Shaping a minibinder for a bacterial TrkA C-terminal domain

An isoleucine stands out on one strand of this target, offering a branched, greasy side chain for a binder to gather around. Beyond it lie more strands, mixing hydrophobic and polar residues, and loops bearing arginines. The target is a bacterial TrkA C-terminal domain-containing protein, possibly just one domain of it.

Target sequence: ERVAADQLQVTISPRSQMHGVEVGELRLPRGASVSLVIRDGHTLVPEARTALRHGDDLVVVTPRKQREATERRLRQVSEVGRLAGWLDD

Starting 88-residue minibinder: MSNLVLLLFKLKINGKEYYVLQVYNLDTGKVLDVSDLIKISESKEKYKKLLEKYKKKYKGIKAVTPENKKEKKKIKEIITIIVKISKQ

Here is the predicted structure of the unmutated complex.
């Protein structure tokens, strides 16, 4: 069990501040990315400028070692939006 | 020389389970194509038709499905490759 990757699924709830955030603005840890967005029962291939919306389901792939950091980043953006992390420093 | 893989993913959305097929380019780590959601309660025939569709559309594509332990391990290996490419 050397190098491993995990796949996460995240639902963007109505309370999430991710609404309107672009995929590239998530600034996930190195190696992590959004591989799929499911919207209104349809699938789409996300691009950096794809804006997220309430109700979307995201499939995120991440290095196992970065899984906790990836989950933390997604939670931060959900709580404070695209500026998560900028104001904390 | 195309290094493409067709992966079958299982997702759970609002308590319902679905399959989805994705085409990955293992040289870039990017998704090139994706199928509609396939309800698991539907016929296996529907996803078999999609497999054949992608095999015709992407010549030389290698299909990997979570049918047995060997294929499940291969899916994990492919996802790991995609993640490593994304780190670069």
């Amino acid at each position: 069990e050397r190098v491993a990757a995990d796949q996460l699924q995240v639902t963007i709830s109505p309370r999430s501040q991710m609404h309107g955030v672009e995929v590239g603005e998530l600034r996930l840890p190195r190696g992590a990315s959004v591989s799929l967005v499911i919207r209104d029962g349809h699938t789409l291939v996300p691009e950096a400028r794809t804006a997220l919306r309430h109700g979307d389901d995201l499939v995120v792939v991440t290095p196992r070692k970065q899984r906790e950091a990836t989950e933390r980043r997604l939670r931060q953006v959900s709580e404070v939006g695209r500026l998560a992390g900028w104001l904390d420093d | 020389m195309s290094n493409l893989v067709l992966l079958l993913f299982k997702l759970k959305i609002n308590g319902k389970e679905y399959y989805v097929l994705q085409v990955y380019n293992l040289d870039t780590g990017k998704v090139l194509d994706v199928s509609d959601l396939i309800k698991i309660s539907e016929s296996k025939e529907k996803y078999k038709k999609l497999l054949e569709k992608y095999k015709k559309k992407y010549k030389g594509i290698k299909a990997v499905t979570p049918e047995n332990k060997k294929e499940k391990k291969k899916i994990k290996e492919i996802i790991t490759i995609i993640v490593k490419i994304s780190k670069q």

All structures and binding effects here are computed, and none is measured.

Initially, the binder's three strands and an adjoining loop cover target L36, I38 (that isoleucine), T43 and V45, with hydrogen bonds to target Q9, S35 and T43. Its second helix lies across target V3, A5, R30, G31, V61 and P63. Each mutant is compared with the parent sequence, meaning the best design so far. Swapped positions always belong to the binder.

The first mutant, S to L at position 86 and K to M at position 87, is predicted to strengthen binding. Both helix residues keep their packing on target G31. M87 also stays against target R30 and reaches target P63, while the backbone hydrogen bond to R30 passes to binder Q88. Nonpolar side chains plausibly suit this glycine and proline surface, and removing lysine may ease repulsion from the arginine. Both swaps enter the parent sequence.

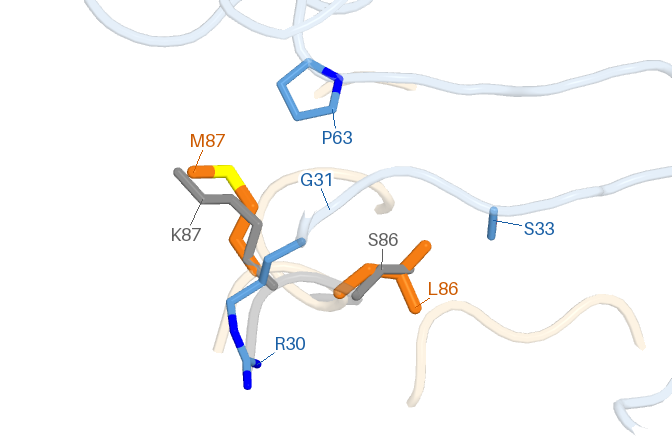
K to M at position 87 and S to L at position 86 near target R30, G31 and P63, with old side chains gray, new ones orange and target residues blue. Here and below, any dashes link polar atoms that lie close in one sampled model; a bond that most other predictions lack is treated as absent in the text.

Combining F to L at position 9, L to Y at position 11, S to L at position 35 and M to Q at position 87 gives a far poorer predicted binder. In the parent, F9 rests on target Q7, binder S35 bonds through its backbone to target T43, and M87 covers target P63. The mutant has no reliable placement, so the cause stays unclear.

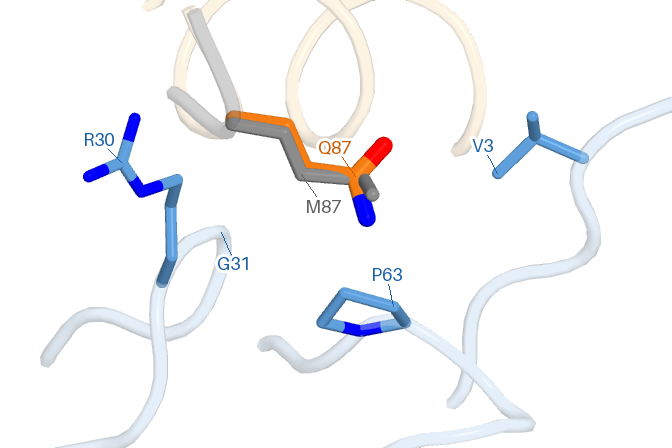
M to Q at position 87, with target V3, R30, G31 and P63.

With Y to F at position 24, I to E at position 79 and V to E at position 83, the design underperforms badly in silico. No convincing complex emerges. Binder Y24 and I79 only graze the target, but V83 sits among target A5, V61, T62 and P63, where burying a carboxylate would probably be costly.

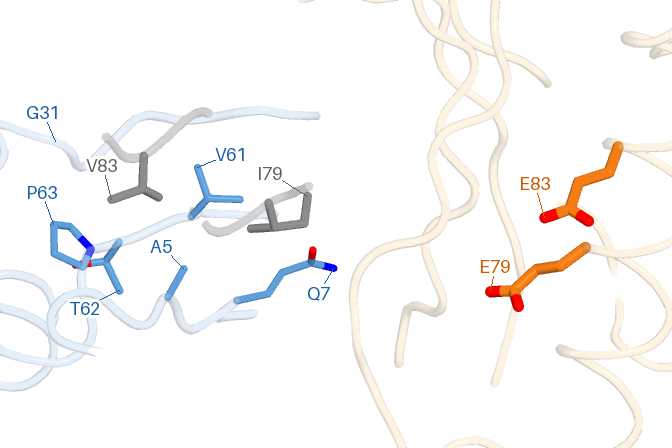
V to E at position 83 and I to E at position 79, overlaid on the parent's pose near target A5, V61 and P63.

I to Y at position 13 with L to M at position 86 brings a large predicted loss. The parent packs I13 on target I38 and L86 on target G31, whereas the mutant's docking is uncertain. A tyrosine ring may be too bulky beside I38, though the methionine could contribute.

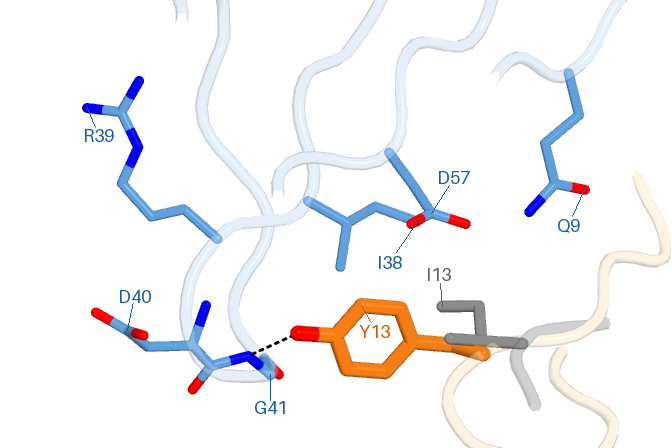
I to Y at position 13, with target Q9, I38 and D57.

Next come I to W at position 13, Q to L at position 22, V to H at position 31 and D to H at position 36, which together rank far worse. The model cannot place this mutant with confidence. Position 13 again carries a large ring, and leucine cannot reproduce the side-chain hydrogen bond from binder Q22 to the backbone of target S35. Either could matter.

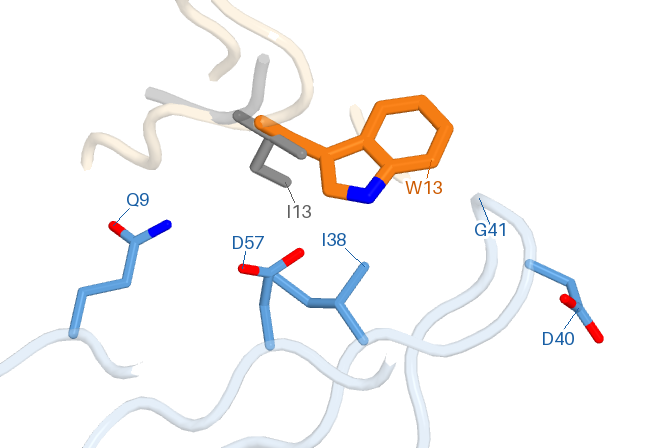
I to W at position 13, overlaid on the parent's pose beside target I38 and D57.

Pairing D to V at position 33 with V to Y at position 83 is predicted to weaken binding sharply, leaving no trustworthy arrangement. Binder D33 only brushes target V45, so suspicion falls on the tyrosine, which may not fit where valine nestles between target A5 and P63.

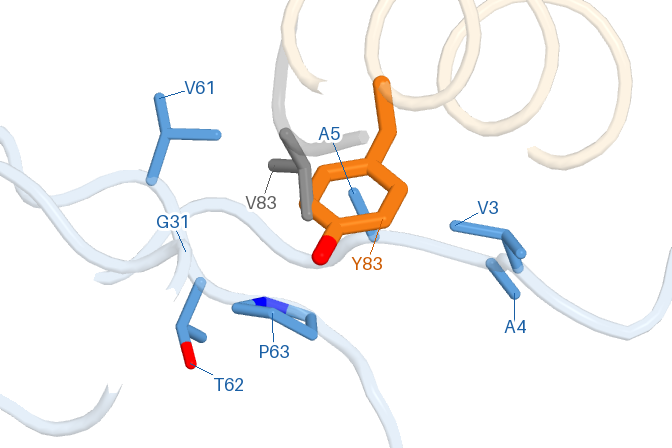
V to Y at position 83, with target A5, V61, T62 and P63.

A mutant carrying L to M at position 11, V to N at position 83, K to Y at position 84 and M to L at position 87 ranks worse. It docks differently. M11 now packs on target Q9, I38 and V59, which leucine hardly reached, but all three altered helix positions lose steady contact. Better packing on the strand apparently cannot make up for releasing the helix from target V3 and P63.

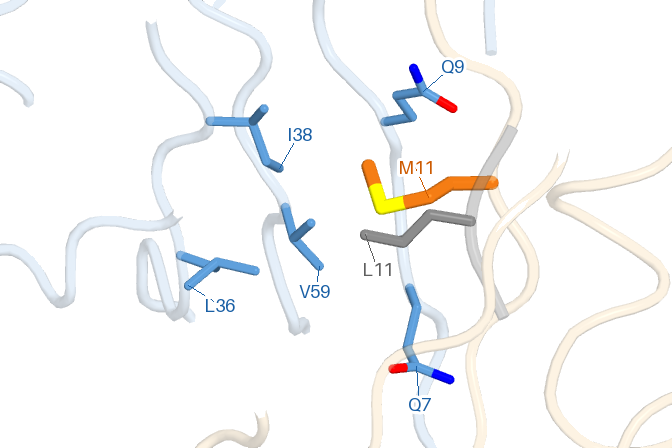
L to M at position 11, with target Q9, I38 and V59.

Y to W at position 24 with T to D at position 80 outperforms the parent in silico. The larger ring settles on target S35, which tyrosine only skimmed. D80 keeps threonine's contact with target V3, adds A4 and hydrogen-bonds to the backbone of A5, as suits a carboxylate facing an exposed amide. Either swap could explain the gain, and both are kept.

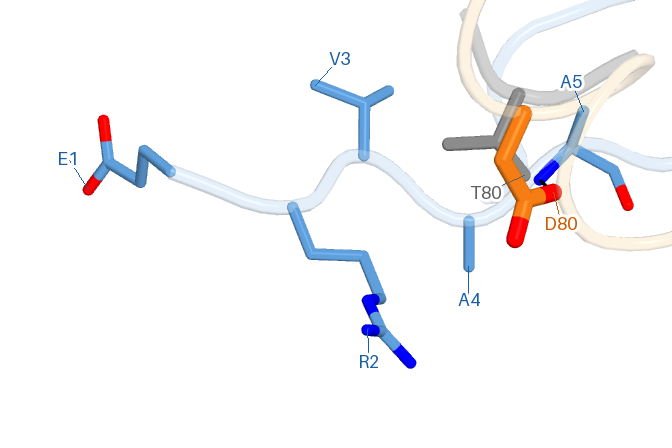
T to D at position 80, with target V3, A4 and A5.

Swapping I to L at position 13 and D to N at position 80 yields a much poorer predicted binder, with no dependable pose. Leucine shifts the branch point of the side chain facing target I38, while asparagine removes the charge from the partner of target A5. Both changes look mild, and this mutant cannot separate them.

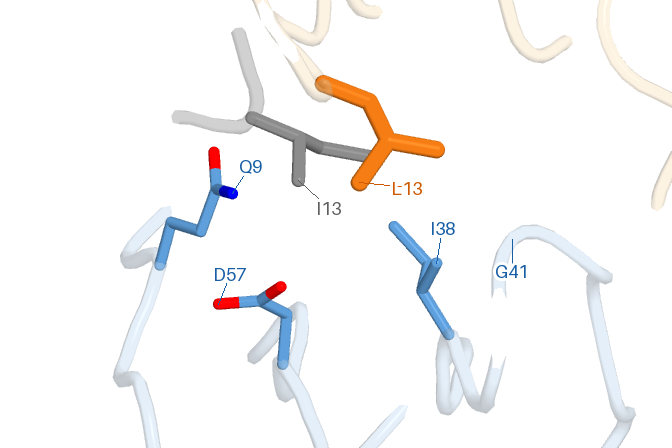
I to L at position 13, with target Q9, I38 and D57.

K to I at position 12 plus D to E at position 80 ranks far worse, and its placement is unresolved. Binder K12 bonds to target Q9 through its backbone, which isoleucine could in principle also do. Glutamate keeps the charge at position 80, but its extra carbon may overshoot the backbone of target A5.

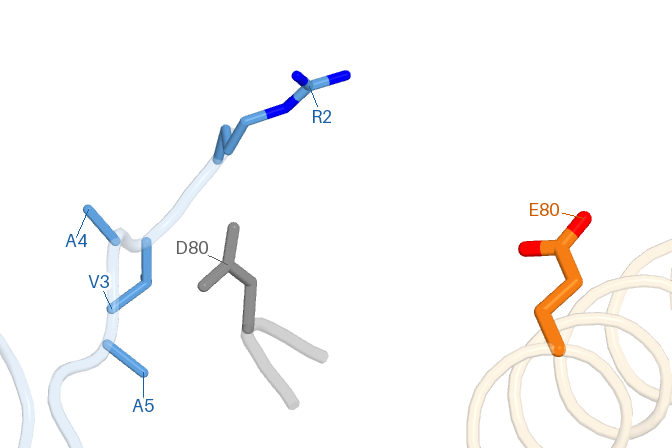
D to E at position 80, overlaid on the parent's pose near target V3, A4 and A5.

For V to Y at position 34 with D to S at position 36, the result is a steep predicted loss. No clear binding mode remains. In the parent, D36 hardly meets target T43, while V34 fits against target L36, T43 and V45, a spot that may lack room for a ring.

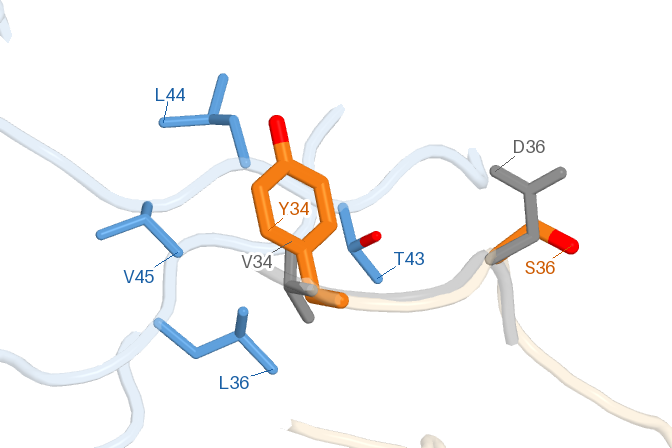
V to Y at position 34 and D to S at position 36, with target L36, T43 and V45.

I to E at position 79 together with M to K at position 87 underperforms in silico. E79 remains marginal, while K87 keeps target R30 and G31 but gives up V3 and P63. Binder V83 loses target V61, although binder K76 gains a bond to the backbone of target A5. The pattern supports a nonpolar residue at position 87. Since E79 still allows docking here, V to E at position 83 looks the likelier culprit in the earlier mutant containing both.

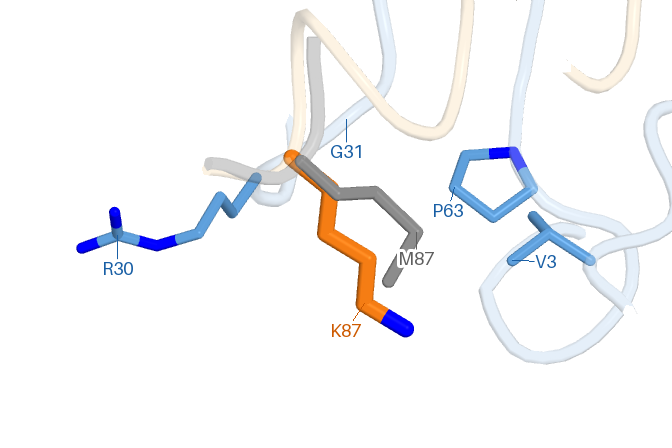
M to K at position 87, with target V3, R30, G31 and P63.

V to I at position 31 and V to I at position 34 are together predicted to weaken binding. I31 still touches target S35, I34 still touches target L36, T43 and V45, and binder K76 again bonds to target A5. These contacts do not explain the loss; mild crowding is one possibility.

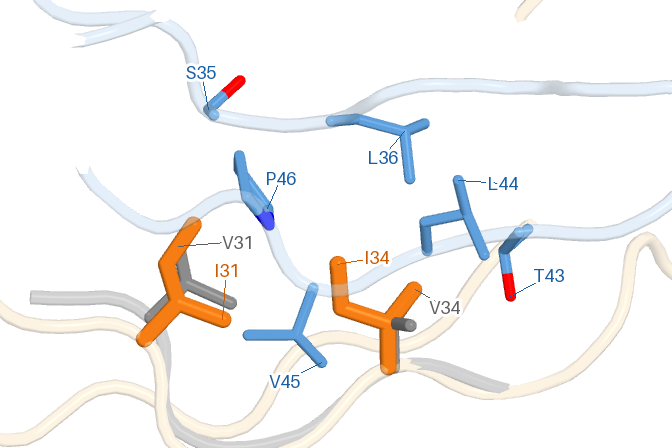
V to I at positions 31 and 34, with target S35, L36, T43 and V45.

S to K at position 2, V to T at position 34 and I to M at position 79 make a better predicted binder. Position 2 has no lasting contact either way. T34, about the size of valine, keeps target L36 and V45 but lets go of T43, which binder D36 now hydrogen-bonds. The longer M79 reaches target V61, as binder V83 loses V61 and T62. Either rearrangement may help, and all three swaps join the parent sequence.

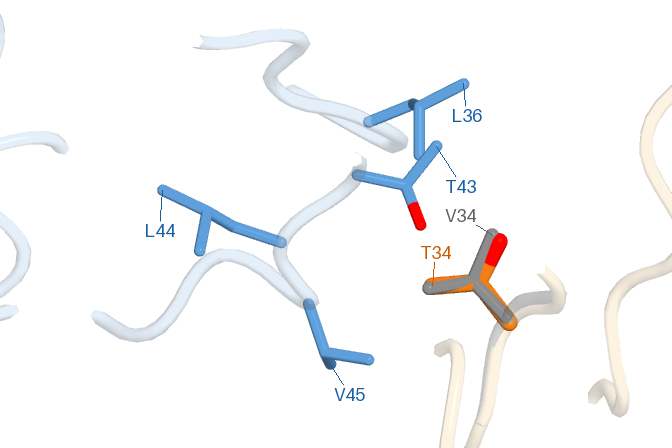
V to T at position 34, with target L36, T43 and V45.

S to G at position 41 with T to H at position 65 ranks about the same. Neither loop position engages the target steadily before or after, and the parent stands.

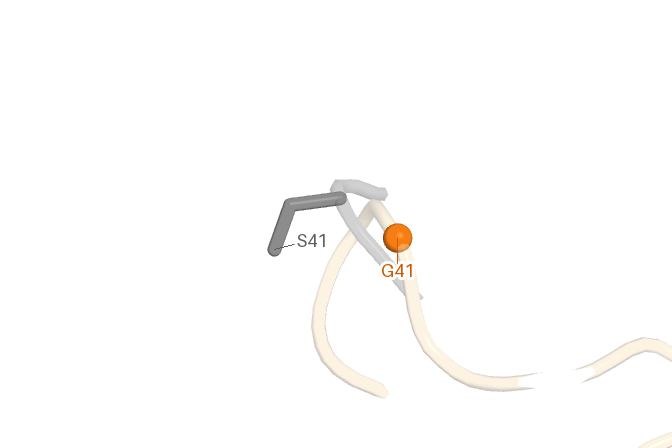
S to G at position 41, with no target residue near enough to draw.

L to T at position 8, I to L at position 13, E to K at position 17 and N to D at position 25 deliver a predicted gain. Only L13 holds steady contact, keeping target I38 and adding D57, though the others could act through the fold or overall charge. Leucine is evidently tolerated here, which points to D to N at position 80 as the likelier problem in the earlier pair. All four swaps are kept.

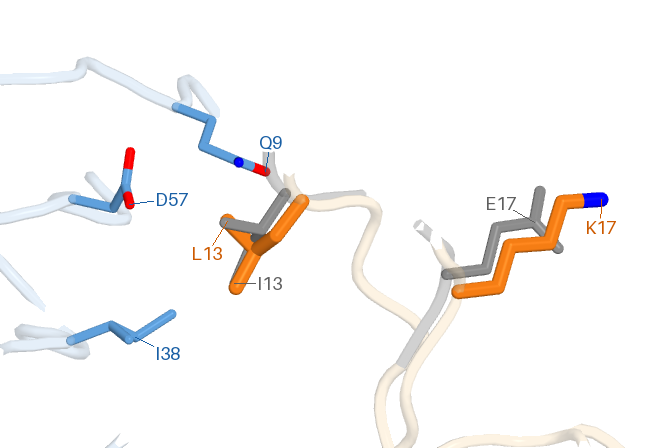
I to L at position 13 and E to K at position 17, with target Q9, I38 and D57.

This last mutant is the best overall, ranking far better than the start, with a confidently modelled interface.

Final sequence: MKNLVLLTFKLKLNGKKYYVLQVWDLDTGKVLDTSDLIKISESKEKYKKLLEKYKKKYKGIKAVTPENKKEKKKIKEIMDIIVKILMQ

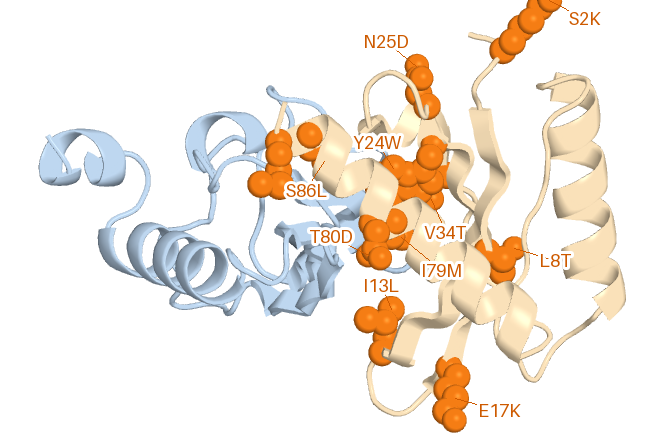
The final complex, with the target pale blue, the binder pale orange and side chains that differ from the start as orange spheres.

The predictions favor a binder that holds both ends of this site, although every mutant combines swaps, so individual preferences remain inferences. On the strands, they favor leucine or isoleucine at position 13 against target I38, compact threonine or valine at position 34 against target L36 and V45, and glutamine at position 22 and tryptophan at position 24 against target S35. The backbones of positions 12 and 35 bond to target Q9 and T43.

On the helix, they favor aspartate at position 80 for the backbone of target A5, a small valine at position 83 near target P63, and nonpolar methionine, leucine and methionine at positions 79, 86 and 87 for target V61, G31 and P63. They argue against aromatic rings at positions 13, 34 and 83, polar side chains at positions 83 and 87, and even conservative replacements of the aspartate at position 80.